The binder, an antibody Fv, covers a mixed surface on a transposase from Cytophagales, whose sequence here may be a single domain of the protein. An acidic stretch of strand and loop runs into exposed hydrophobic side chains, with a helix and an arginine-bearing loop alongside. Every structure described, and every gain, loss or tie, is a computed estimate and has not been measured.

The target sequence is: MFDGASFPKALDEQTFESWLENGRHSRIPFNFLLILWDDIEGEYEPVYVSEREEIHKYDRYTNTPGRQLLVAAYDLYSESRLV

The starting design is: VH: EVQLVQSGPELKKPGASVKVSCKASGYTAVTYRMNWVRQAPGQGLEWMGWINTFTGEPTYADDFKGRFVFSLDTSVSTAYLQISSLKAEDTAVYYCERRQLTDNWGQGTLVTVSS VL: DIQVTQSPSSLSASVGDRVTITCITSTDAKLGLNWYQQKPGKVPKLLISGVSTLEPGVPSRFSGSGSGTDFTLTISSLQPEDVATYYCLQRKKGRLTFGQGTKVEIK

The two are predicted to dock like this:
Amino acid sequence: MFDGASFPKALDEQTFESWLENGRHSRIPFNFLLILWDDIEGEYEPVYVSEREEIHKYDRYTNTPGRQLLVAAYDLYSESRLV
Amino acid sequence: EVQLVQSGPELKKPGASVKVSCKASGYTAVTYRMNWVRQAPGQGLEWMGWINTFTGEPTYADDFKGRFVFSLDTSVSTAYLQISSLKAEDTAVYYCERRQLTDNWGQGTLVTVSS
Amino acid sequence: DIQVTQSPSSLSASVGDRVTITCITSTDAKLGLNWYQQKPGKVPKLLISGVSTLEPGVPSRFSGSGSGTDFTLTISSLQPEDVATYYCLQRKKGRLTFGQGTKVEIK
Repeated sequence: MFDGASFPKALDEQTFESWLENGRHSRIPFNFLLILWDDIEGEYEPVYVSEREEIHKYDRYTNTPGRQLLVAAYDLYSESRLV
Repeated sequence: EVQLVQSGPELKKPGASVKVSCKASGYTAVTYRMNWVRQAPGQGLEWMGWINTFTGEPTYADDFKGRFVFSLDTSVSTAYLQISSLKAEDTAVYYCERRQLTDNWGQGTLVTVSS
Repeated sequence: DIQVTQSPSSLSASVGDRVTITCITSTDAKLGLNWYQQKPGKVPKLLISGVSTLEPGVPSRFSGSGSGTDFTLTISSLQPEDVATYYCLQRKKGRLTFGQGTKVEIK
């Protein structure tokens, strides 16, 4: 399901798995893991949300320099990729 | 939208401690970084560091390594700044801030340290 | 050791004037340069991120430009509600570094 090589800059599987673990062990009942690219820091950043409709809020800055880019979204438990 | 609501103003004597809270309200999207920023009366903004909201791991700016401690209580969506051994020069407004979708600042907490 | 220097430290201008604030960084900021507005008694407000990207709701009279180590905030036609202190901020390697601020007043 996860394919780190499909990302514009490779994302290592151990990091992805740790983000799943963090979200699953949160006291807040999150359902989705979003992966954003931060151009300034040159790294991926995880964001956790509870509702599917929250995902699109993070996609509205696509193609805006200096903003974070939504690269992927996963169902936190099934690991199905939604974006 | 998410709002950051901070605890009320504090008046302290030198040598005391203070704990400022910053509670996220609204829905509970968790973002990677929560910053702390200080502004002494009539002065500019000064970054103190940030806390990783997933792990609770703090990162401090050099001038804030020591008496300043960042922490979290995720059960109530609250970040804390604790300042020990208060000095008169710690008198300032302390802000929490995070930026993800929009820029979100707490309203600031005035800490006054006076002998 | 990142340093961020604003100029001028204060200025006074008339309504309708073009106002320019300069920010010089000690290291290449790339896109990690933001501008904040702080009105008296208020919390800081992000105006511009990524050197030149206007934040939602910010009037179009505000603009940002620059590259490398030299950056500019411009107010094309100063309005009474623009009285504030303006800060540039460099974000690099997890560190945030504020300039010392520029106080803008109306004559």

Numbering is sequential along each chain and follows no antibody scheme. Binder residues carry VH or VL, and residues without a prefix belong to the target.

At the outset, VH Arg33 pairs with Glu43, while VL Arg91 pairs with Asp38 and Glu41 and rests against Ile40. VH Val30 and VH Phe54 cover the hydrophobic patch of Phe30, Pro46 and Tyr48. CDR-H3 meets Lys57 and Tyr58, and CDR-L1 and CDR-L2 hold the loop from Thr64 to Arg67. Each step is made on the best design so far, the incumbent, and compared with it.

The first step applies VL L31K to the starting design and is predicted to disfavor binding. VL Leu31, in CDR-L1, lies against Pro65 and Gly66, and with lysine the complex cannot be modelled reliably. A proline ring and a glycine offer a charged group little compensation for leaving water, so leucine is plausibly the better partner. The change is dropped.

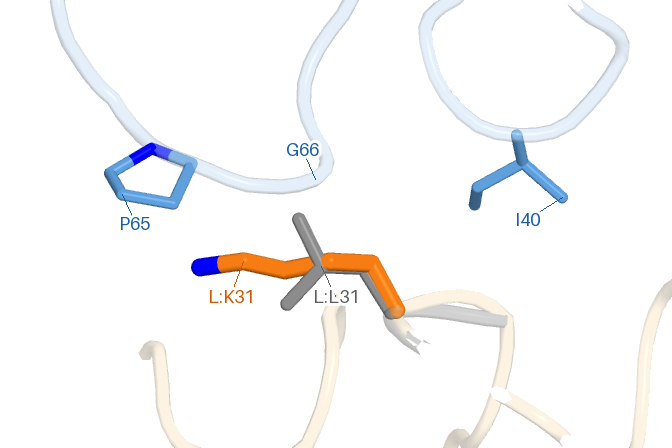
VL L31K is laid onto the earlier pose beside Ile40, Pro65 and Gly66, with the old side chain gray, the new one orange and target residues blue. Dashes in these pictures mark polar contacts in a single prediction; the text counts only contacts that most of the models share.

VH Y32E is expected to leave affinity for the target about where it is. The CDR-H1 tyrosine leans on Glu45, whereas the glutamate lies against Pro46. Elsewhere, VH Arg99 gains a hydrogen bond to the Gly66 backbone and VL Leu31 reaches Asp39, but VL Arg91 loses its salt bridges and VL Thr53 stops packing against Thr64. These gains and losses may cancel. The incumbent stays.

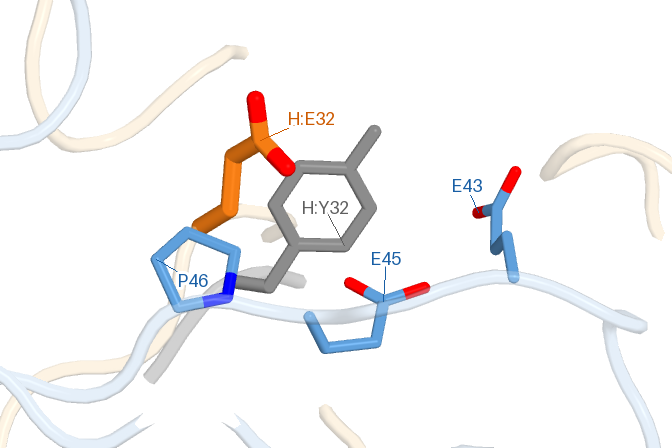
VH Y32E is shown with Glu43, Glu45 and Pro46.

Following VH Q100E and VH L101P, both in CDR-H3, the complex shows essentially unchanged predicted binding. VH Gln100 packs against Tyr58 and hydrogen-bonds to it, while the glutamate only grazes Tyr58 and Gln68. Proline keeps the leucine's contacts with Lys57 and Tyr58, suggesting that a smaller nonpolar group can serve here, and adds a backbone hydrogen bond to Arg67. VH Arg33 picks up Glu45, VH Tyr32 reaches Pro46 and VL Ser49 meets Arg67, but VL Thr53 loses its hydrogen bond to the Pro65 backbone. The pair is not kept.

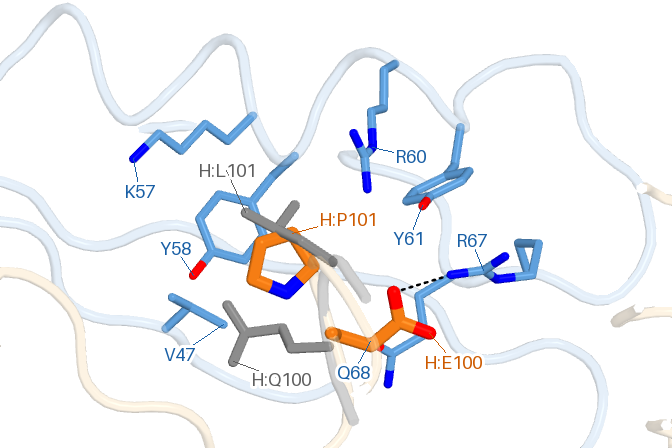
VH Q100E and VH L101P are shown with target residues including Lys57, Tyr58, Arg67 and Gln68.

For VL T53Y, the computed direction of binding is flat. The CDR-L2 threonine sits against Thr64 and hydrogen-bonds to the Pro65 backbone. Tyrosine, whose hydroxyl lies much farther from the main chain, does neither and merely brushes Arg67. The lost contacts do not explain a tie, though they suggest that this small polar anchor is dispensable. Threonine remains.

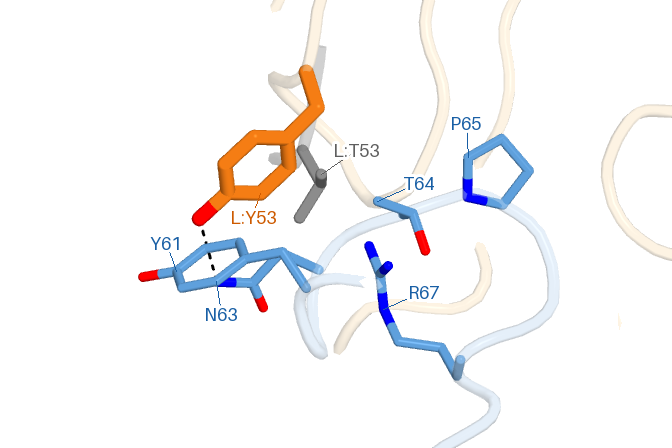
VL T53Y is shown with Tyr61, Asn63, Thr64, Pro65 and Arg67.

Against the target, the variant with VH Y27H and VH T28I is predicted to perform on par with the incumbent. Both original CDR-H1 residues are peripheral, with VH Tyr27 skimming Glu54 and VH Thr28 skimming Ile28, Phe30 and Ser50. Histidine settles against Ile28 and Phe30, and the new isoleucine finds no lasting partner. VH Arg33 gains a salt bridge to Glu45, and VH Arg99 engages Asp38 and Ile40. In exchange, VH Val30 loses Phe30 and its backbone bond to Tyr48, and VH Leu101 leaves Lys57. The binder appears to trade one grip for another, and neither change is retained.

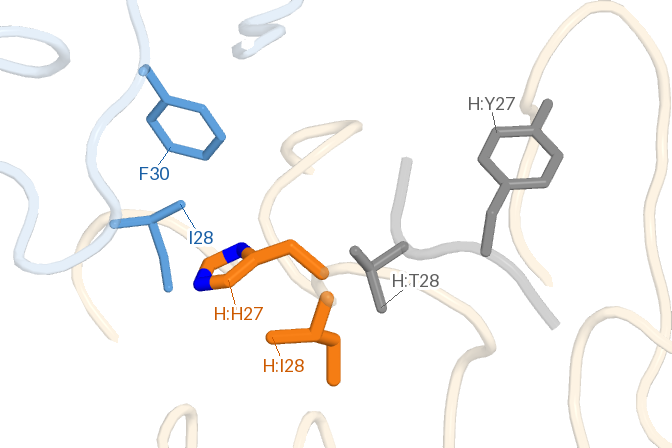
VH Y27H and VH T28I are shown with Ile28 and Phe30, the old binder laid onto the new pose.

Applied to the incumbent, VH Y27W with VH R33V strongly disfavors binding in the model. No dependable pose emerges, so only the old contacts offer clues. Valine cannot replace the salt bridge from VH Arg33 to Glu43, and tryptophan adds bulk where tyrosine only just reaches Glu54. Either could be responsible, and both are discarded.

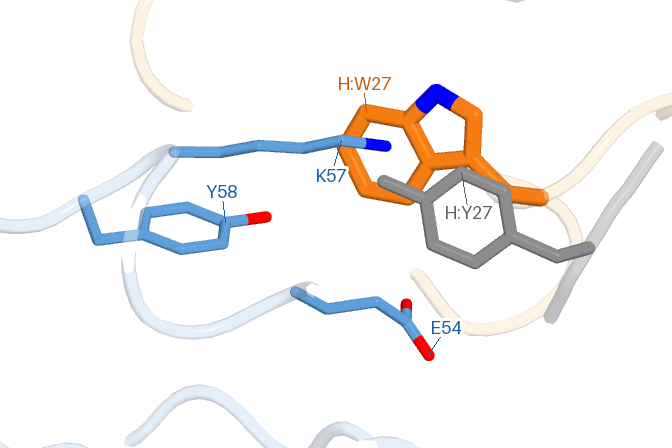
VH Y27W is shown with Glu54, Lys57 and Tyr58.

VH Y27W together with VL G32Q is expected to lower affinity sharply. Again the binder has no well-defined placement. VL Gly32, in CDR-L1, makes glancing contact with Ile40, and a glutamine there may crowd the target or strain the loop. Tryptophan is common to this step and the previous one, which makes it suspect, but it is never tested alone. The incumbent stands.

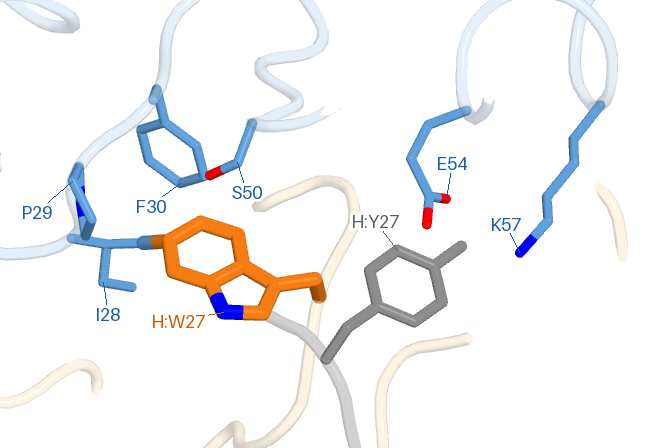
VH Y27W is shown with target residues including Ile28, Phe30, Glu54 and Lys57.

Following VH Y32E and VH Q100E in combination, the complex shows improved predicted binding. VH Glu32 exchanges the tyrosine's packing on Glu45 for Pro46, while staying close to the like charge of Glu45. VH Glu100 gives up the glutamine's hydrogen bond and keeps only a light touch on Tyr58, which VH Ala29 now packs against. That new contact may help, but a lost hydrogen bond and a possible repulsion make the gain hard to explain. Each change has already appeared in a tie, so the benefit may depend on the pairing. Both are carried forward in the new incumbent.

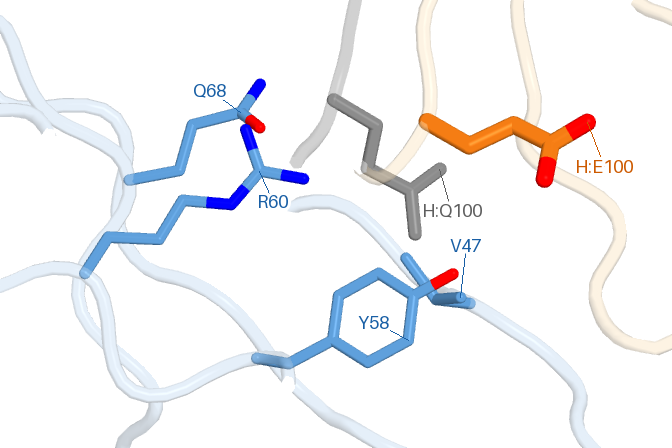
VH Q100E is shown with Val47, Tyr58, Arg60 and Gln68.

With VL G32I and VL S49T, the computed direction of binding is steeply downward. VL Gly32 only grazes Ile40, the framework residue VL Ser49 has no persistent target contact, and the variant yields no trustworthy pose. Both replacements of this glycine now coincide with large losses, consistent with a site that has little room for a side chain. Each comes with another change, however, so the cause stays open. Neither change is adopted.

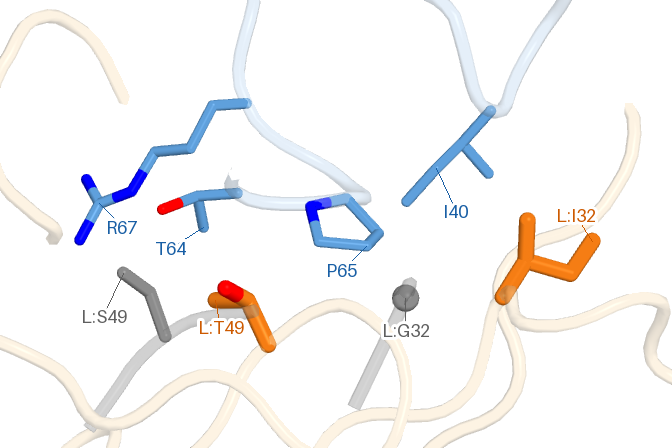
VL G32I and VL S49T are shown with Ile40, Thr64, Pro65 and Arg67.

Against the target, the variant with VH T28I and VH V30T is predicted to perform far worse than the incumbent. Its placement is too uncertain to read contacts from. VH Thr28 is marginal, skirting Tyr48, Val49, Ser50 and Glu54, whereas VH Val30 packs against Phe30 and bonds backbone to backbone with Tyr48. Threonine has valine's shape but puts a hydroxyl into that nonpolar contact. Since VH T28I appeared earlier in a tie, VH V30T is the likelier cause, although the background and partner change differ. Both are set aside.

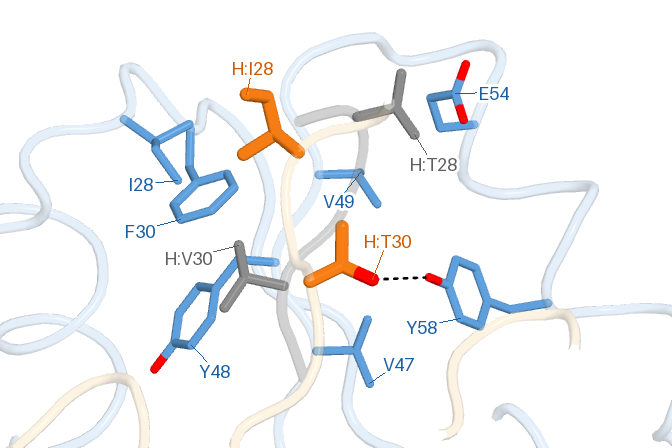
VH T28I and VH V30T are shown with target residues including Ile28, Phe30, Val47 and Tyr48.

Applied to the present incumbent, VL L31K is predicted to disfavor binding. This time the pose is readable, and lysine lies against Pro65 and Gly66 as leucine does, while VH Phe54 loses Pro46. Reaching the same neighbors is apparently not enough, perhaps because the charge is poorly suited to this nonpolar spot near Arg67. Leucine stays.

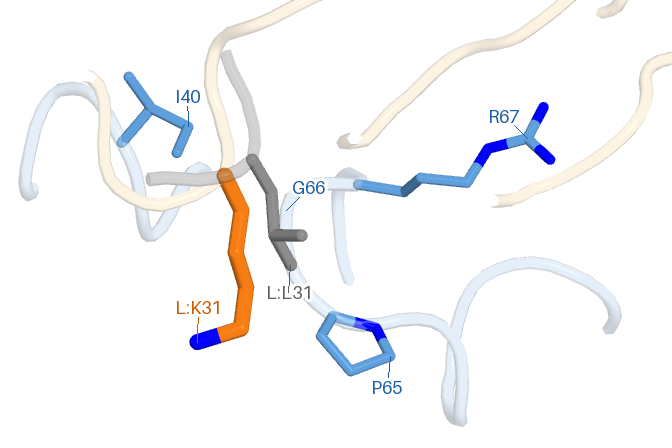
VL L31K is shown with Ile40, Pro65, Gly66 and Arg67.

VL L31K paired with VL L96G is expected to lower affinity greatly, and leaves no credible pose. Lysine again replaces the leucine facing Pro65 and Gly66. VL Leu96, in CDR-L3, has no regular contact with the target, yet the drop is larger than with lysine alone. Removing its side chain may loosen the loop or the packing between VH and VL. The pair is rejected.

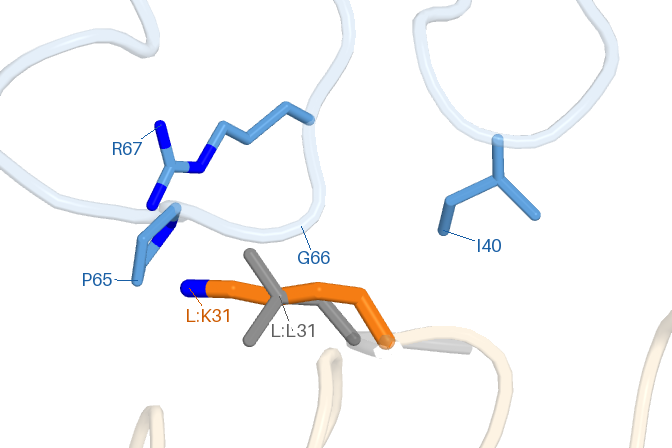
VL L31K is laid onto the earlier pose beside Ile40, Pro65, Gly66 and Arg67.

Following VL S52T, the complex shows much the same predicted binding. Neither serine nor threonine at this CDR-L2 position engages the target consistently, so the added methyl group presumably has little to act on. VH Phe54 loses Pro46 here too, which suggests that this loss alone does not account for the lysine's penalty. Serine is retained.

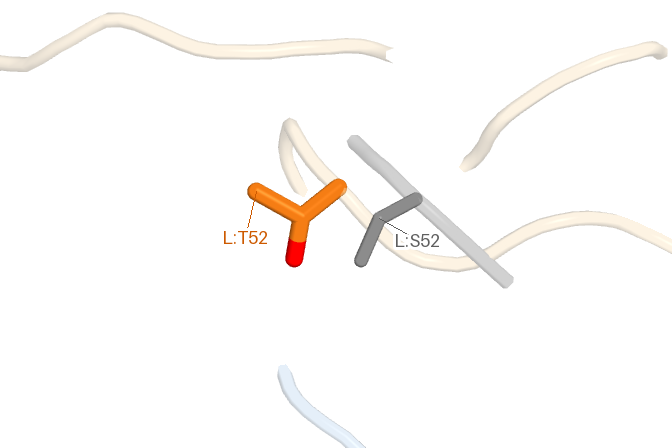
VL S52T is shown with no target residue close enough to draw.

For VH T31G with VL S49L, the computed direction of binding is upward. VH Thr31 packs against Val47, and glycine keeps only a faint touch on Pro46 and Val47. VL Leu49 reaches from the framework to Gly66 and Arg67, where serine made no lasting contact. VH Phe54 gains Phe30 and gives up Pro46, VH Leu101 forms a backbone hydrogen bond to Arg67, and VH Glu32 no longer sits close to Glu45. Leucine plausibly fills a gap beside the loop while glycine lets CDR-H1 ease a repulsion, but their contributions cannot be separated. Both enter the incumbent.

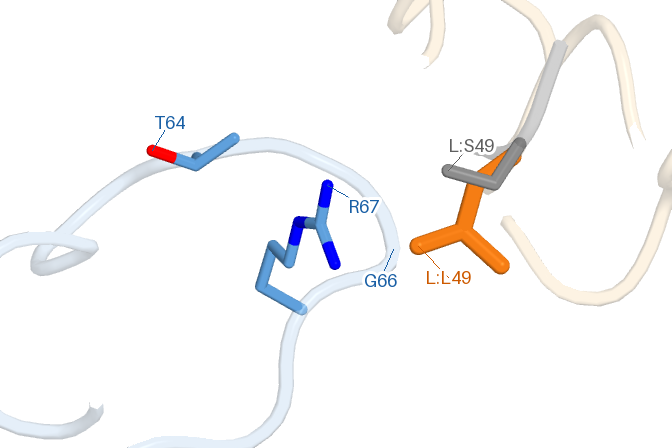
VL S49L is shown with Thr64, Gly66 and Arg67.

Against the target, the VH T53I variant is predicted to perform better than the incumbent. Neither threonine nor isoleucine at this CDR-H2 position holds a contact with the target, and the backbone bond from VH Leu101 to Arg67 disappears. The contacts do not explain the gain. Isoleucine might steady the loop that presents the adjacent VH Phe54, but that is conjecture. The change is kept.

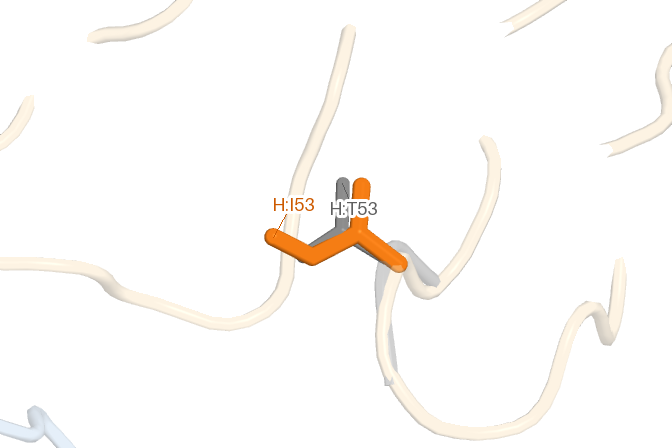
VH T53I is shown with no target residue near enough to draw.

This design is the best overall, carrying VH T31G, VH Y32E, VH T53I, VH Q100E and VL S49L. Its predicted binding is far better than that of the start, and its interface is modelled with confidence.

The final design is: VH: EVQLVQSGPELKKPGASVKVSCKASGYTAVGERMNWVRQAPGQGLEWMGWINIFTGEPTYADDFKGRFVFSLDTSVSTAYLQISSLKAEDTAVYYCERRELTDNWGQGTLVTVSS VL: DIQVTQSPSSLSASVGDRVTITCITSTDAKLGLNWYQQKPGKVPKLLILGVSTLEPGVPSRFSGSGSGTDFTLTISSLQPEDVATYYCLQRKKGRLTFGQGTKVEIK

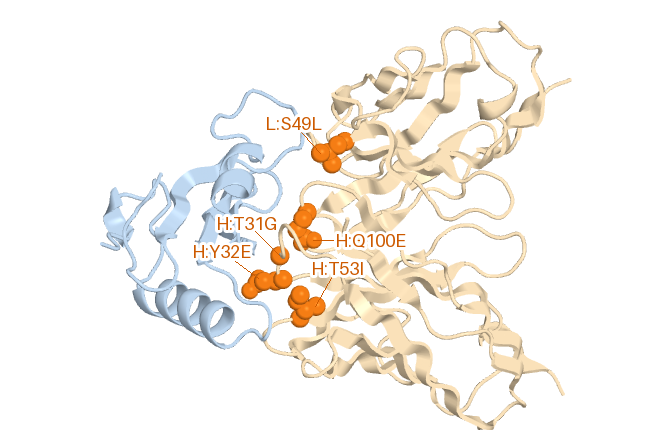
The whole final complex is shown with the target pale blue, the binder pale orange and the side chains that differ from the start as orange spheres.

The predictions favor a binder that meets the target's acidic stretch with arginines: VH Arg33 for Glu43 and Glu45, and VL Arg91 for Asp38 and Glu41, backed by main-chain hydrogen bonds from VL Lys93 and VL Gly94 to Glu41. The hydrophobic patch calls for nonpolar and aromatic partners, with VH Val30 on Phe30 and backbone-paired to Tyr48, VH Phe54 on Asn22, Phe30 and Tyr48, and VH Tyr27 on Ile28. VH Leu101 covers Lys57 and Tyr58, joined on the latter by VH Ala29. The loop from Thr64 to Arg67 suits leucines at VL 31 and VL 49, with VL Glu55 countering the arginine. Isoleucine is favored at VH 53, and glutamates at VH 32 and VH 100 as a pair, as is glycine at VH 31 alongside VL Leu49.

The clearest thing to avoid is lysine at VL 31. Less certainly, because these changes appear only in pairs, the predictions argue against tryptophan at VH 27, a polar residue at VH 30, loss of VH Arg33, a bulky side chain at VL 32 and glycine at VL 96.